A leucine on a short helix stands out in this site, its oily side chain accompanied by a valine and another leucine, with two glycines just beyond and an arginine-bearing strand alongside. The target is a DUF2249 domain-containing protein from Thermoprotei, and the binder is a nanobody.

Target sequence: MTKYRLRVKSAKDLEDKLLVLRGGLKKDDRLEVILSNFYDLPKIPRILIKLGFSLIRAHELPNGDVVMEIVFRFPPRKV

Starting nanobody: QVQLVESGGGLVQAGDSLRLSCAASGLTFGDYIMGWFRQAPGREREFVASINSAGNPSYGTDSVKGRFAISRDNAKNTMYLQMNSLKPEDTAVYYCAASDLRRSGEAKLYWGQGTQVTVSS

Structure prediction before any mutation:
Amino acid sequence: MTKYRLRVKSAKDLEDKLLVLRGGLKKDDRLEVILSNFYDLPKIPRILIKLGFSLIRAHELPNGDVVMEIVFRFPPRKV
Amino acid sequence: QVQLVESGGGLVQAGDSLRLSCAASGLTFGDYIMGWFRQAPGREREFVASINSAGNPSYGTDSVKGRFAISRDNAKNTMYLQMNSLKPEDTAVYYCAASDLRRSGEAKLYWGQGTQVTVSS
Repeated sequence: MTKYRLRVKSAKDLEDKLLVLRGGLKKDDRLEVILSNFYDLPKIPRILIKLGFSLIRAHELPNGDVVMEIVFRFPPRKV
Repeated sequence: QVQLVESGGGLVQAGDSLRLSCAASGLTFGDYIMGWFRQAPGREREFVASINSAGNPSYGTDSVKGRFAISRDNAKNTMYLQMNSLKPEDTAVYYCAASDLRRSGEAKLYWGQGTQVTVSS
């Protein structure tokens, strides 16, 4: 099972990184995402759905970072 | 250390074409996913296009997809953005981006410093 790690400082940072990285992902590839901006957490579900990812689990670390496991479920259609 | 340097920007008229280049160093270029972003004044940075290590492209919107073409030349460690039928709304700083995927360690996204494209009506 392929698992990648990604550290992001905001919802926008996550979106930009996933837009590039998903070009190298296959369906069902997993990422562990560490978000250092807890206040952006409400924005995350829409970004994930838009880019073809599902959230599997999330939890907060003692330092306030949020750790999320996401899965690439819906690759964009080929043209 | 990874370095990305954009070139090919400039001032052009609506309807013109322009080709941007991104020269990469400090990386094994063929292993990287390459991308273009743009940022117009007062707006958030916007995804334009990406191209994976196999040469498969992805585009941000249908308007860009029909007018812009991303490509790469792995022998020259260079990615390109061919921009056709340019419109004033394409005016922005264009940024090159690069990322690799690693099973261990942290996936990173590297950025260039940008090149200005200005399209006058």

That leucine is target Leu21, which the starting nanobody meets with its CDR1 and CDR3 loops. Numbering runs sequentially along each chain and follows no antibody scheme. All structures and binding outcomes here come from a predictive model rather than from measurement. Each step mutates the baseline, the best nanobody so far, and mutations are carried forward only if they improve on it.

## Step 1: Ser99

What does S99I do in CDR3?

Prediction: It impairs binding. Nanobody Ser99 rests against target Leu21, and with isoleucine the model finds no reliable placement for the nanobody. A hydrophobic partner for leucine sounds attractive, but there may be too little room for a branched side chain.

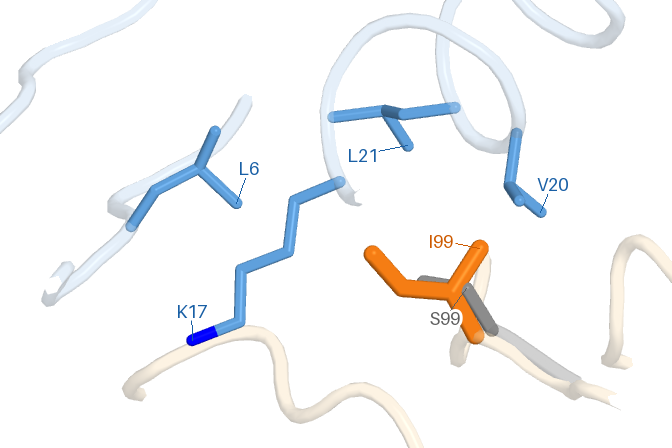
S99I near target Lys17, Val20 and Leu21, with the old side chain gray, the new one orange and target residues blue. Throughout, dashed lines are the polar contacts of just the one model drawn; the description keeps to bonds found in a majority of the models.

## Step 2: Glu106 and Ala107

How do E106Q and A107W fare together in CDR3?

Prediction: The pair is severely damaging. In the baseline, Glu106 forms a salt bridge with target Arg7, while Ala107 touches target Leu21 and shares a backbone hydrogen bond with target Arg5. The variant has no dependable binding geometry, and either the lost charge or tryptophan's bulk could be responsible.

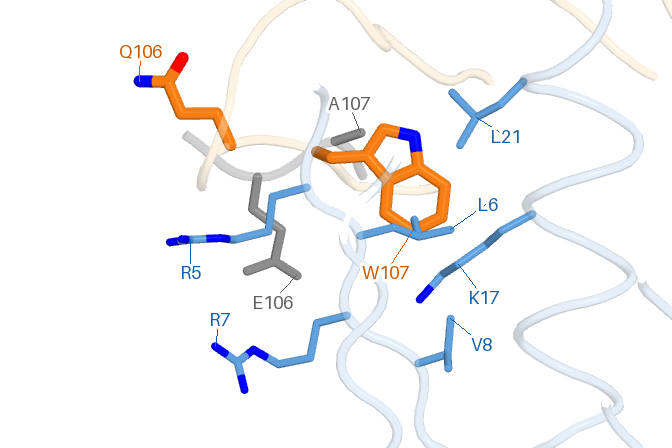
E106Q and A107W laid onto the earlier pose, near target Arg5, Arg7 and Leu21.

## Step 3: Ile33 and Glu106

What follows from I33L in CDR1 with E106R in CDR3?

Prediction: Binding is greatly impaired. Nanobody Ile33 lies against target Val20, Leu21 and Gly24, but the variant cannot be placed with confidence. Putting a positive charge opposite target Arg7 is a plausible cause, although leucine's different branching may contribute.

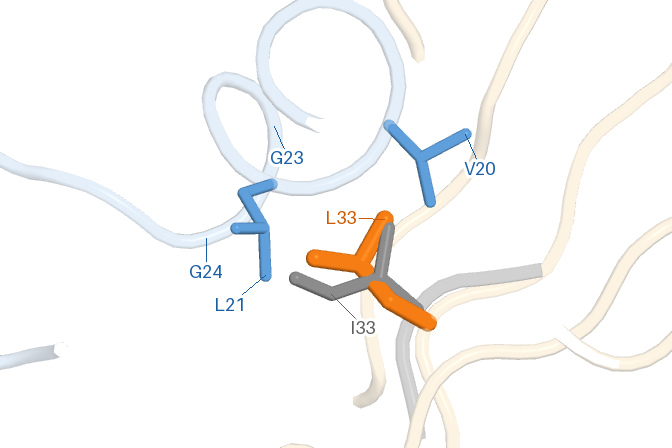
I33L beside target Val20, Leu21, Gly23 and Gly24.

## Step 4: Asn52 and Arg103

N52Q in CDR2 and R103K in CDR3 each keep their chemical class; what is their effect?

Prediction: Together they are highly damaging. Nanobody Asn52 hydrogen-bonds to the backbone of target Gly23, while nanobody Arg103 only grazes target Thr2, Lys3 and Tyr4. No trustworthy complex emerges afterward, perhaps because glutamine's extra carbon pushes its amide out of position.

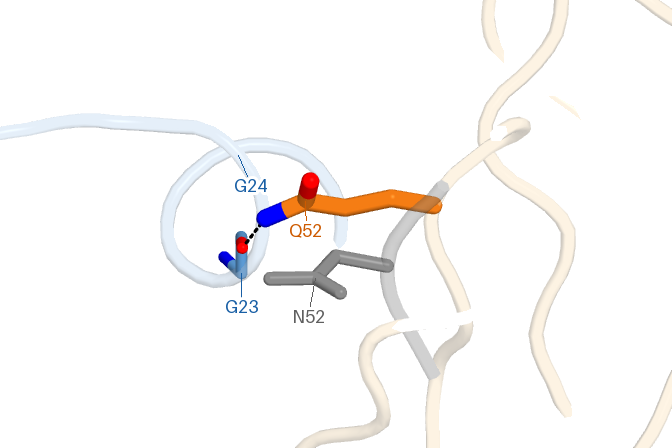
N52Q next to target Gly23 and Gly24.

## Step 5: Arg103 and Ser104

What if R103K comes with its CDR3 neighbor S104G?

Prediction: This combination improves binding, and both mutations enter the baseline. Lys103 settles against target Thr2, which arginine only skimmed. Gly104 lightly touches target Lys3, where serine had no lasting partner. Either could supply the gain, and the result casts suspicion on N52Q in the previous step.

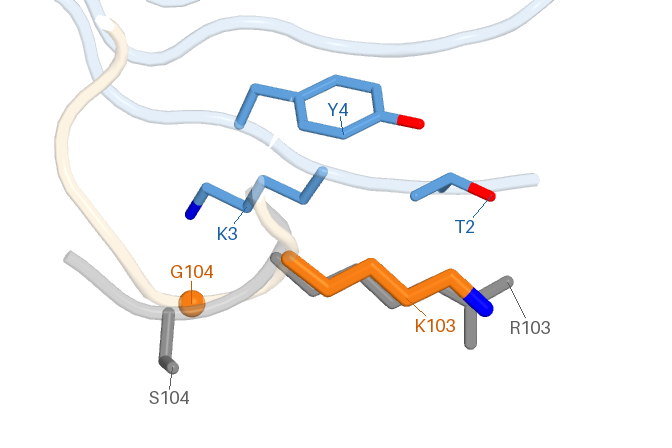
R103K and S104G alongside target Thr2, Lys3 and Tyr4.

## Step 6: Arg102

How does CDR3 respond to R102L?

Prediction: The mutation is damaging. Arginine brushes target Tyr4, whereas leucine makes no steady contact. Nanobody Gly105 gains a backbone hydrogen bond with target Arg5, so the contacts do not readily explain the decline.

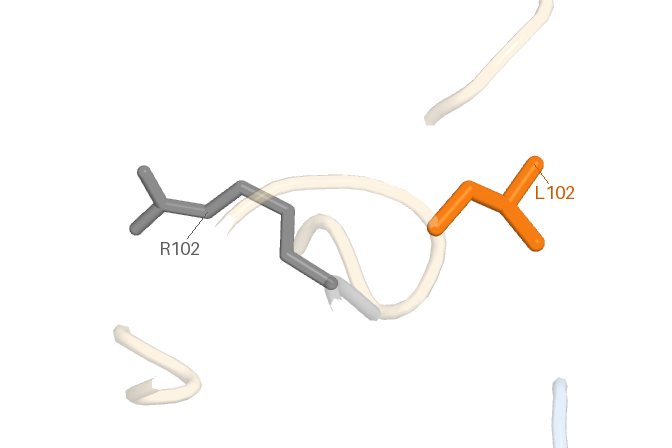
R102L, with the old nanobody laid onto the new pose and no target residue near enough to draw.

## Step 7: Ala107

What happens when A107G removes a methyl group from CDR3?

Prediction: Binding is impaired. Alanine's backbone hydrogen bond to target Arg5 and its contact with target Leu21 give way to faint touches. Other contacts shift: nanobody Glu106 gains a backbone bond to target Arg7, for example, but nanobody Ile33, Asn52 and Ser99 each lose a helix contact. Glycine's flexibility may let the loop slip.

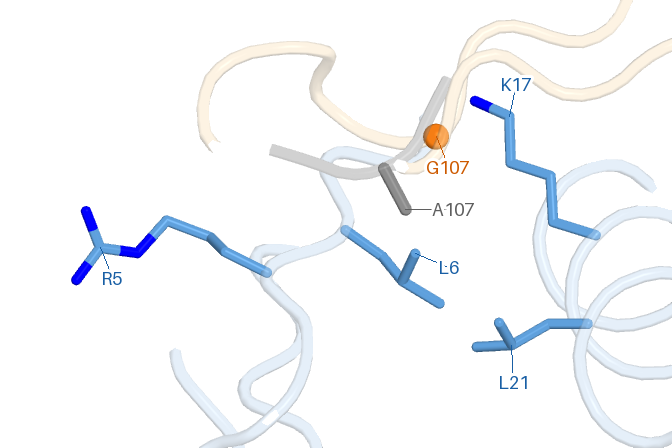
A107G among target Arg5, Leu6, Lys17 and Leu21.

## Step 8: Ile33 and Gly105

What comes of two valines, I33V in CDR1 and G105V in CDR3?

Prediction: They are advantageous, and both join the baseline. Val33 keeps isoleucine's contact with target Val20 and trades target Leu21 and Gly24 for Gly23. Val105 loses glycine's faint touch on target Arg5. The shorter residue at 33 may fit the helix better, but neither mutation is tested alone.

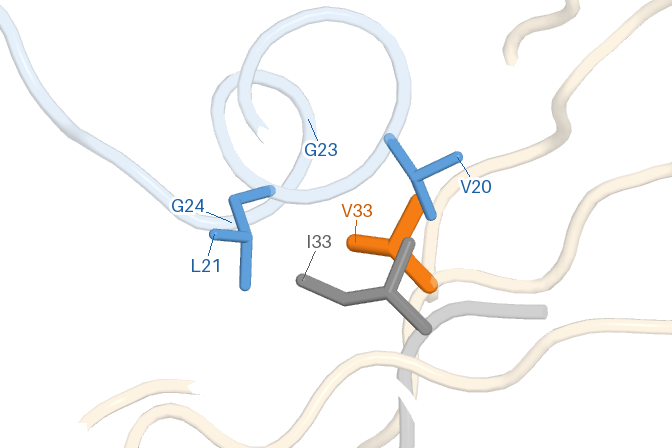
I33V facing target Val20, Leu21, Gly23 and Gly24.

## Step 9: Asn56

Does N56P in CDR2 change anything?

Prediction: It sharply impairs binding. Both residues lie against target Lys78, so the contacts offer no explanation. Proline restricts the backbone and lacks an amide hydrogen, which might disturb the loop's shape.

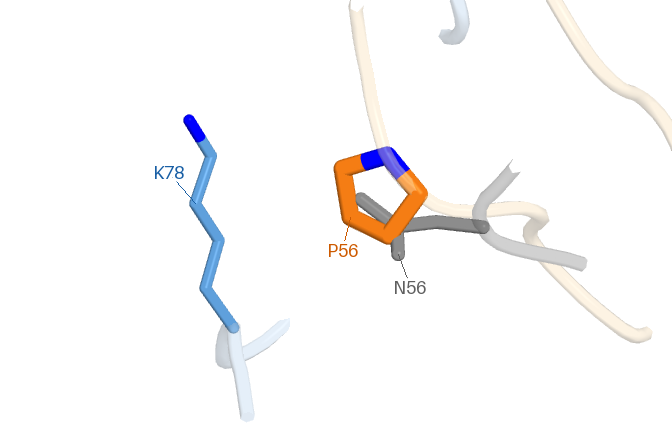
N56P beside target Lys78.

## Step 10: Ser50 and Asn52

How does the nanobody fare with S50L and N52Y in CDR2?

Prediction: The pair is very damaging. In the baseline, Ser50 just reaches target Leu19 and Asn52 sits against target Gly23. With both enlarged, the nanobody's placement becomes uncertain, suggesting that CDR2 runs too close to the helix for this much bulk.

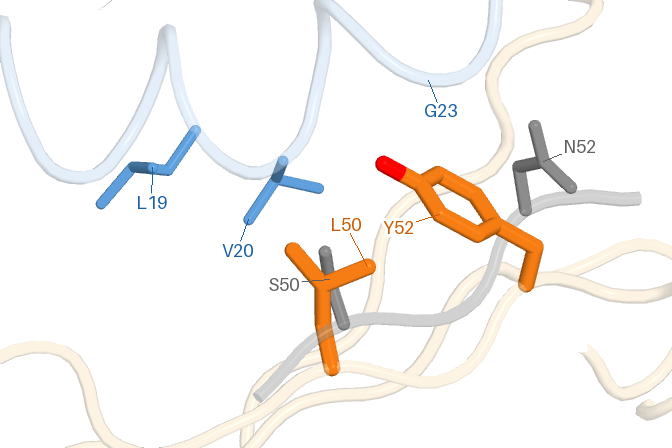
S50L and N52Y near target Leu19, Val20 and Gly23.

## Step 11: Ser50

What about S50N on its own?

Prediction: This impairs binding. Asparagine turns serine's marginal contact into a hydrogen bond with the backbone of target Leu19, and nanobody Leu109 gains contact with target Asp16. These gains do not explain the result; possibly burying the larger polar group costs more than its bond repays.

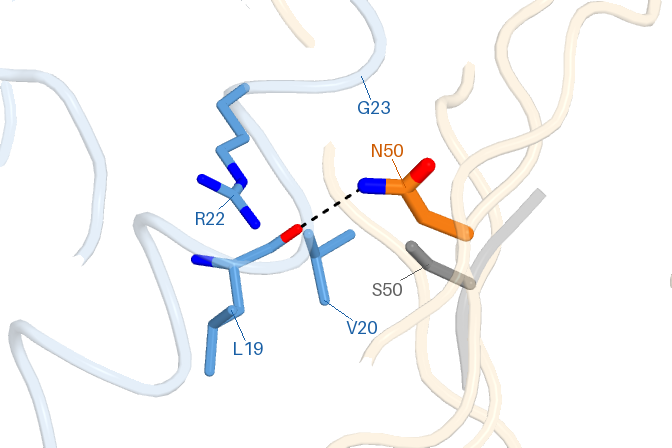
S50N with target Leu19, Val20, Arg22 and Gly23.

## Step 12: Ser58 and Ser99

What do two new charges do, S58R in CDR2 and S99D in CDR3?

Prediction: They are strongly damaging. Ser58 only grazes target Arg22, whereas Arg58 brings a like charge close to it while touching target Pro76. Asp99 keeps serine's contact with target Leu21, hydrogen-bonds to its backbone and reaches target Val20. Repulsion between arginines, an acid among oily side chains, or both may outweigh the added contacts.

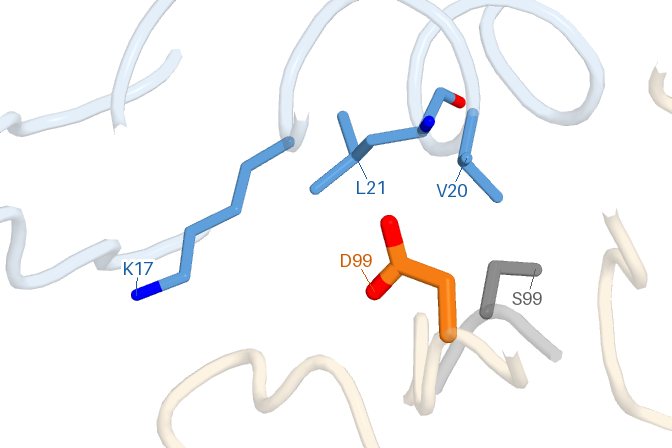
S99D close to target Lys17, Val20 and Leu21.

## Step 13: Leu101 and Glu106

Where do L101S and E106W, both in CDR3, leave the design?

Prediction: Binding is severely impaired. Nanobody Leu101 nestles among target Tyr4, Leu21, Gly24 and Leu25, and in this baseline Glu106 forms salt bridges with target Arg5 and Arg7. The variant has no convincing placement, probably because it gives up a hydrophobic anchor and a complementary charge at once.

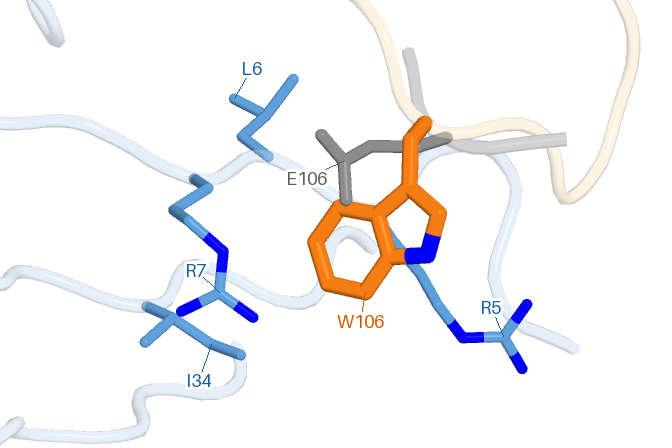
E106W near target Arg5, Leu6, Arg7 and Ile34.

## Step 14: Gly35 and Asp100

What is the effect of two leucines, G35L in CDR1 and D100L in CDR3?

Prediction: The combination is highly damaging. Nanobody Gly35 and Asp100 make slight contact with target Val20 and Leu21, respectively, and the model cannot confidently position the variant. Leucine may not fit in the space at 35, or the loop may depend on its aspartate.

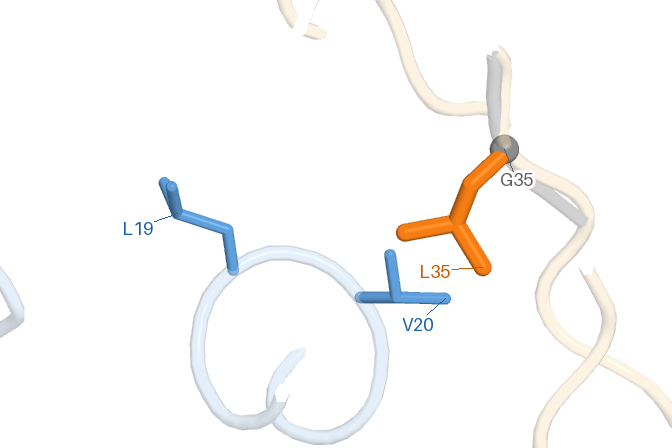
G35L laid onto the earlier pose, beside target Leu19 and Val20.

## Step 15: Ser50 and Lys103

How do S50R in CDR2 and K103I in CDR3 turn out?

Prediction: They greatly impair binding. The baseline has Ser50 skimming target Leu19 and Lys103 against target Thr2; the variant yields no reliable complex. Every larger residue tried at 50 accompanies a decline, which suggests crowding, though K103I may share the blame.

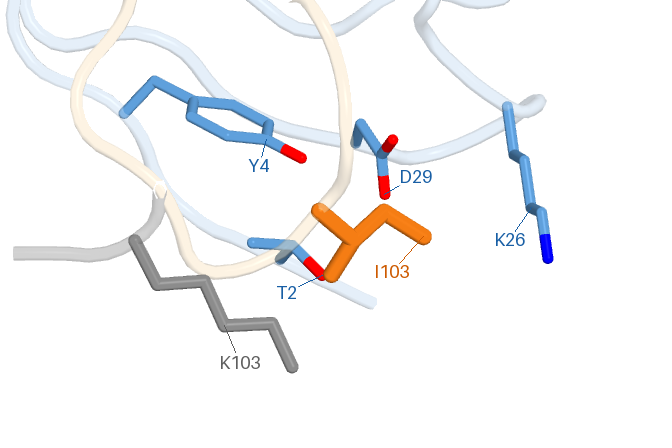
K103I laid onto the earlier pose, near target Thr2, Tyr4, Lys26 and Asp29.

## Step 16: Asn52

What does N52M do by itself in CDR2?

Prediction: It is severely damaging. Asparagine fits against target Gly23, and methionine leaves the binding geometry unresolved. Glycine exposes the target's polar backbone, which probably suits a short amide. That reading also fits the variants carrying glutamine and tyrosine here.

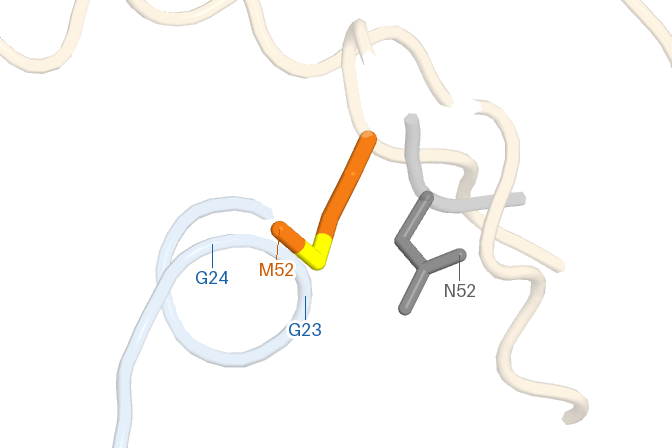
N52M opposite target Gly23 and Gly24.

## Step 17: Ser99

What happens when S99G removes this CDR3 side chain?

Prediction: Binding improves, and Gly99 joins the baseline. Serine's contact with target Leu21 fades to light touches on target Val20 and Leu21, and nanobody Ala107 loses its contact with that leucine. The contacts alone do not explain the gain. Removing a hydroxyl may ease the fit over this oily surface, consistent with the poorer variants carrying the larger isoleucine and aspartate.

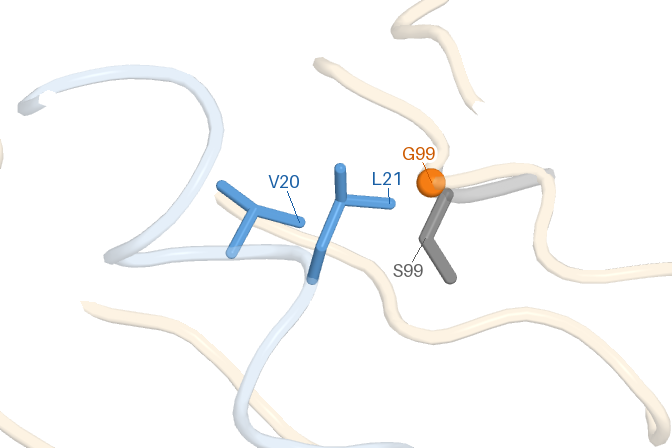
S99G beside target Val20 and Leu21.

## Step 18: Leu101 and Ala107

How does CDR3 take L101A with A107P?

Prediction: The pair strongly impairs binding. Of leucine's contacts with target Tyr4, Leu21, Gly24 and Leu25, alanine retains only a trace of the first. Nanobody Pro107 touches target Leu21, but the backbone hydrogen bond to target Arg5 is gone, perhaps because proline cannot donate one. Either loss could account for the result.

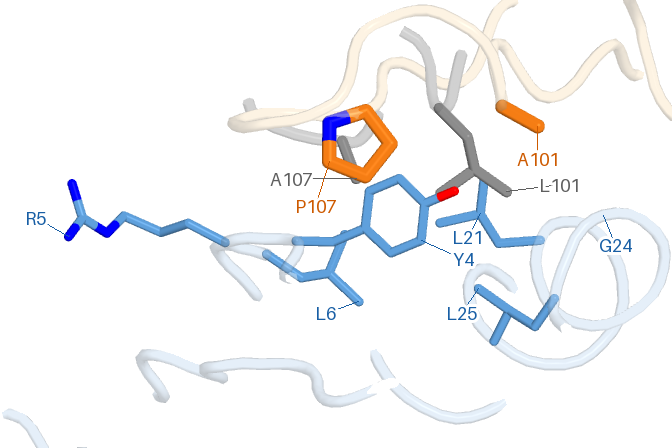
L101A and A107P among target Tyr4, Arg5, Leu21, Gly24 and Leu25.

## Step 19: Tyr59

What does Y59H do in CDR2?

Prediction: It is tolerated, with binding about unchanged, so the baseline keeps tyrosine. Neither ring holds a lasting contact with the target, which probably explains the indifference.

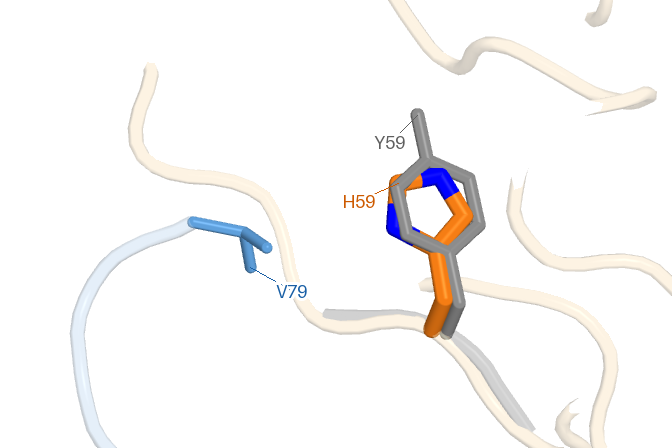
Y59H with target Val79.

## What the target favors

The best design is the baseline from step 17, carrying I33V, S99G, R103K, S104G and G105V. It is predicted to bind far better than the starting nanobody, and its interface is modelled with confidence.

Final nanobody: QVQLVESGGGLVQAGDSLRLSCAASGLTFGDYVMGWFRQAPGREREFVASINSAGNPSYGTDSVKGRFAISRDNAKNTMYLQMNSLKPEDTAVYYCAAGDLRKGVEAKLYWGQGTQVTVSS

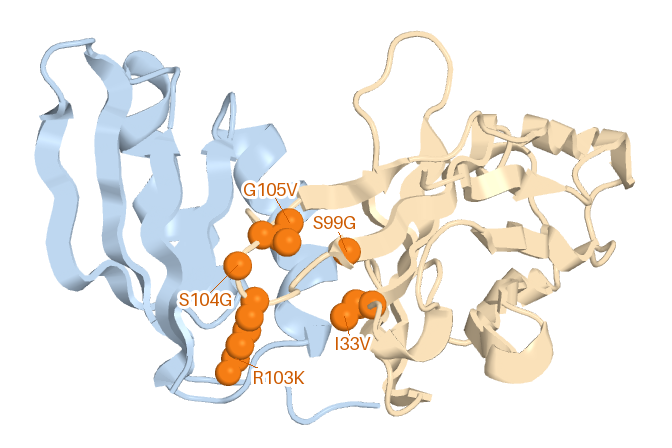
The final complex, with the target pale blue, the nanobody pale orange and side chains that differ from the start as orange spheres.

The predictions favor hydrophobic cover for the target helix. Nanobody Leu101 and Leu109 meet target Leu21; nanobody Val33, Phe37 and Leu109 meet target Val20; and nanobody Phe47 covers target Leu19. Framework Arg45 adds a salt bridge to target Asp16 and a backbone hydrogen bond to target Lys12. Nanobody positions 37, 45, 47 and 109 are never mutated, so their roles rest on modelled contacts alone.

Around this patch, the favored nanobody residues are an acid at 106 for target Arg7, an alanine at 107 whose backbone pairs with target Arg5, and an asparagine at 52 for the backbone of target Gly23. Close to the helix, small residues do best: glycine at 99, serine at 50 and, less certainly, glycine at 35.

The predictions argue against added bulk at those positions, proline at 56 and glycine at 107. Paired mutations also caution against shrinking Leu101 or placing positive charge near target Arg7 and Arg22. An extra contact or hydrogen bond does not by itself improve predicted binding; the side chain also appears to need the right size and polarity for its place.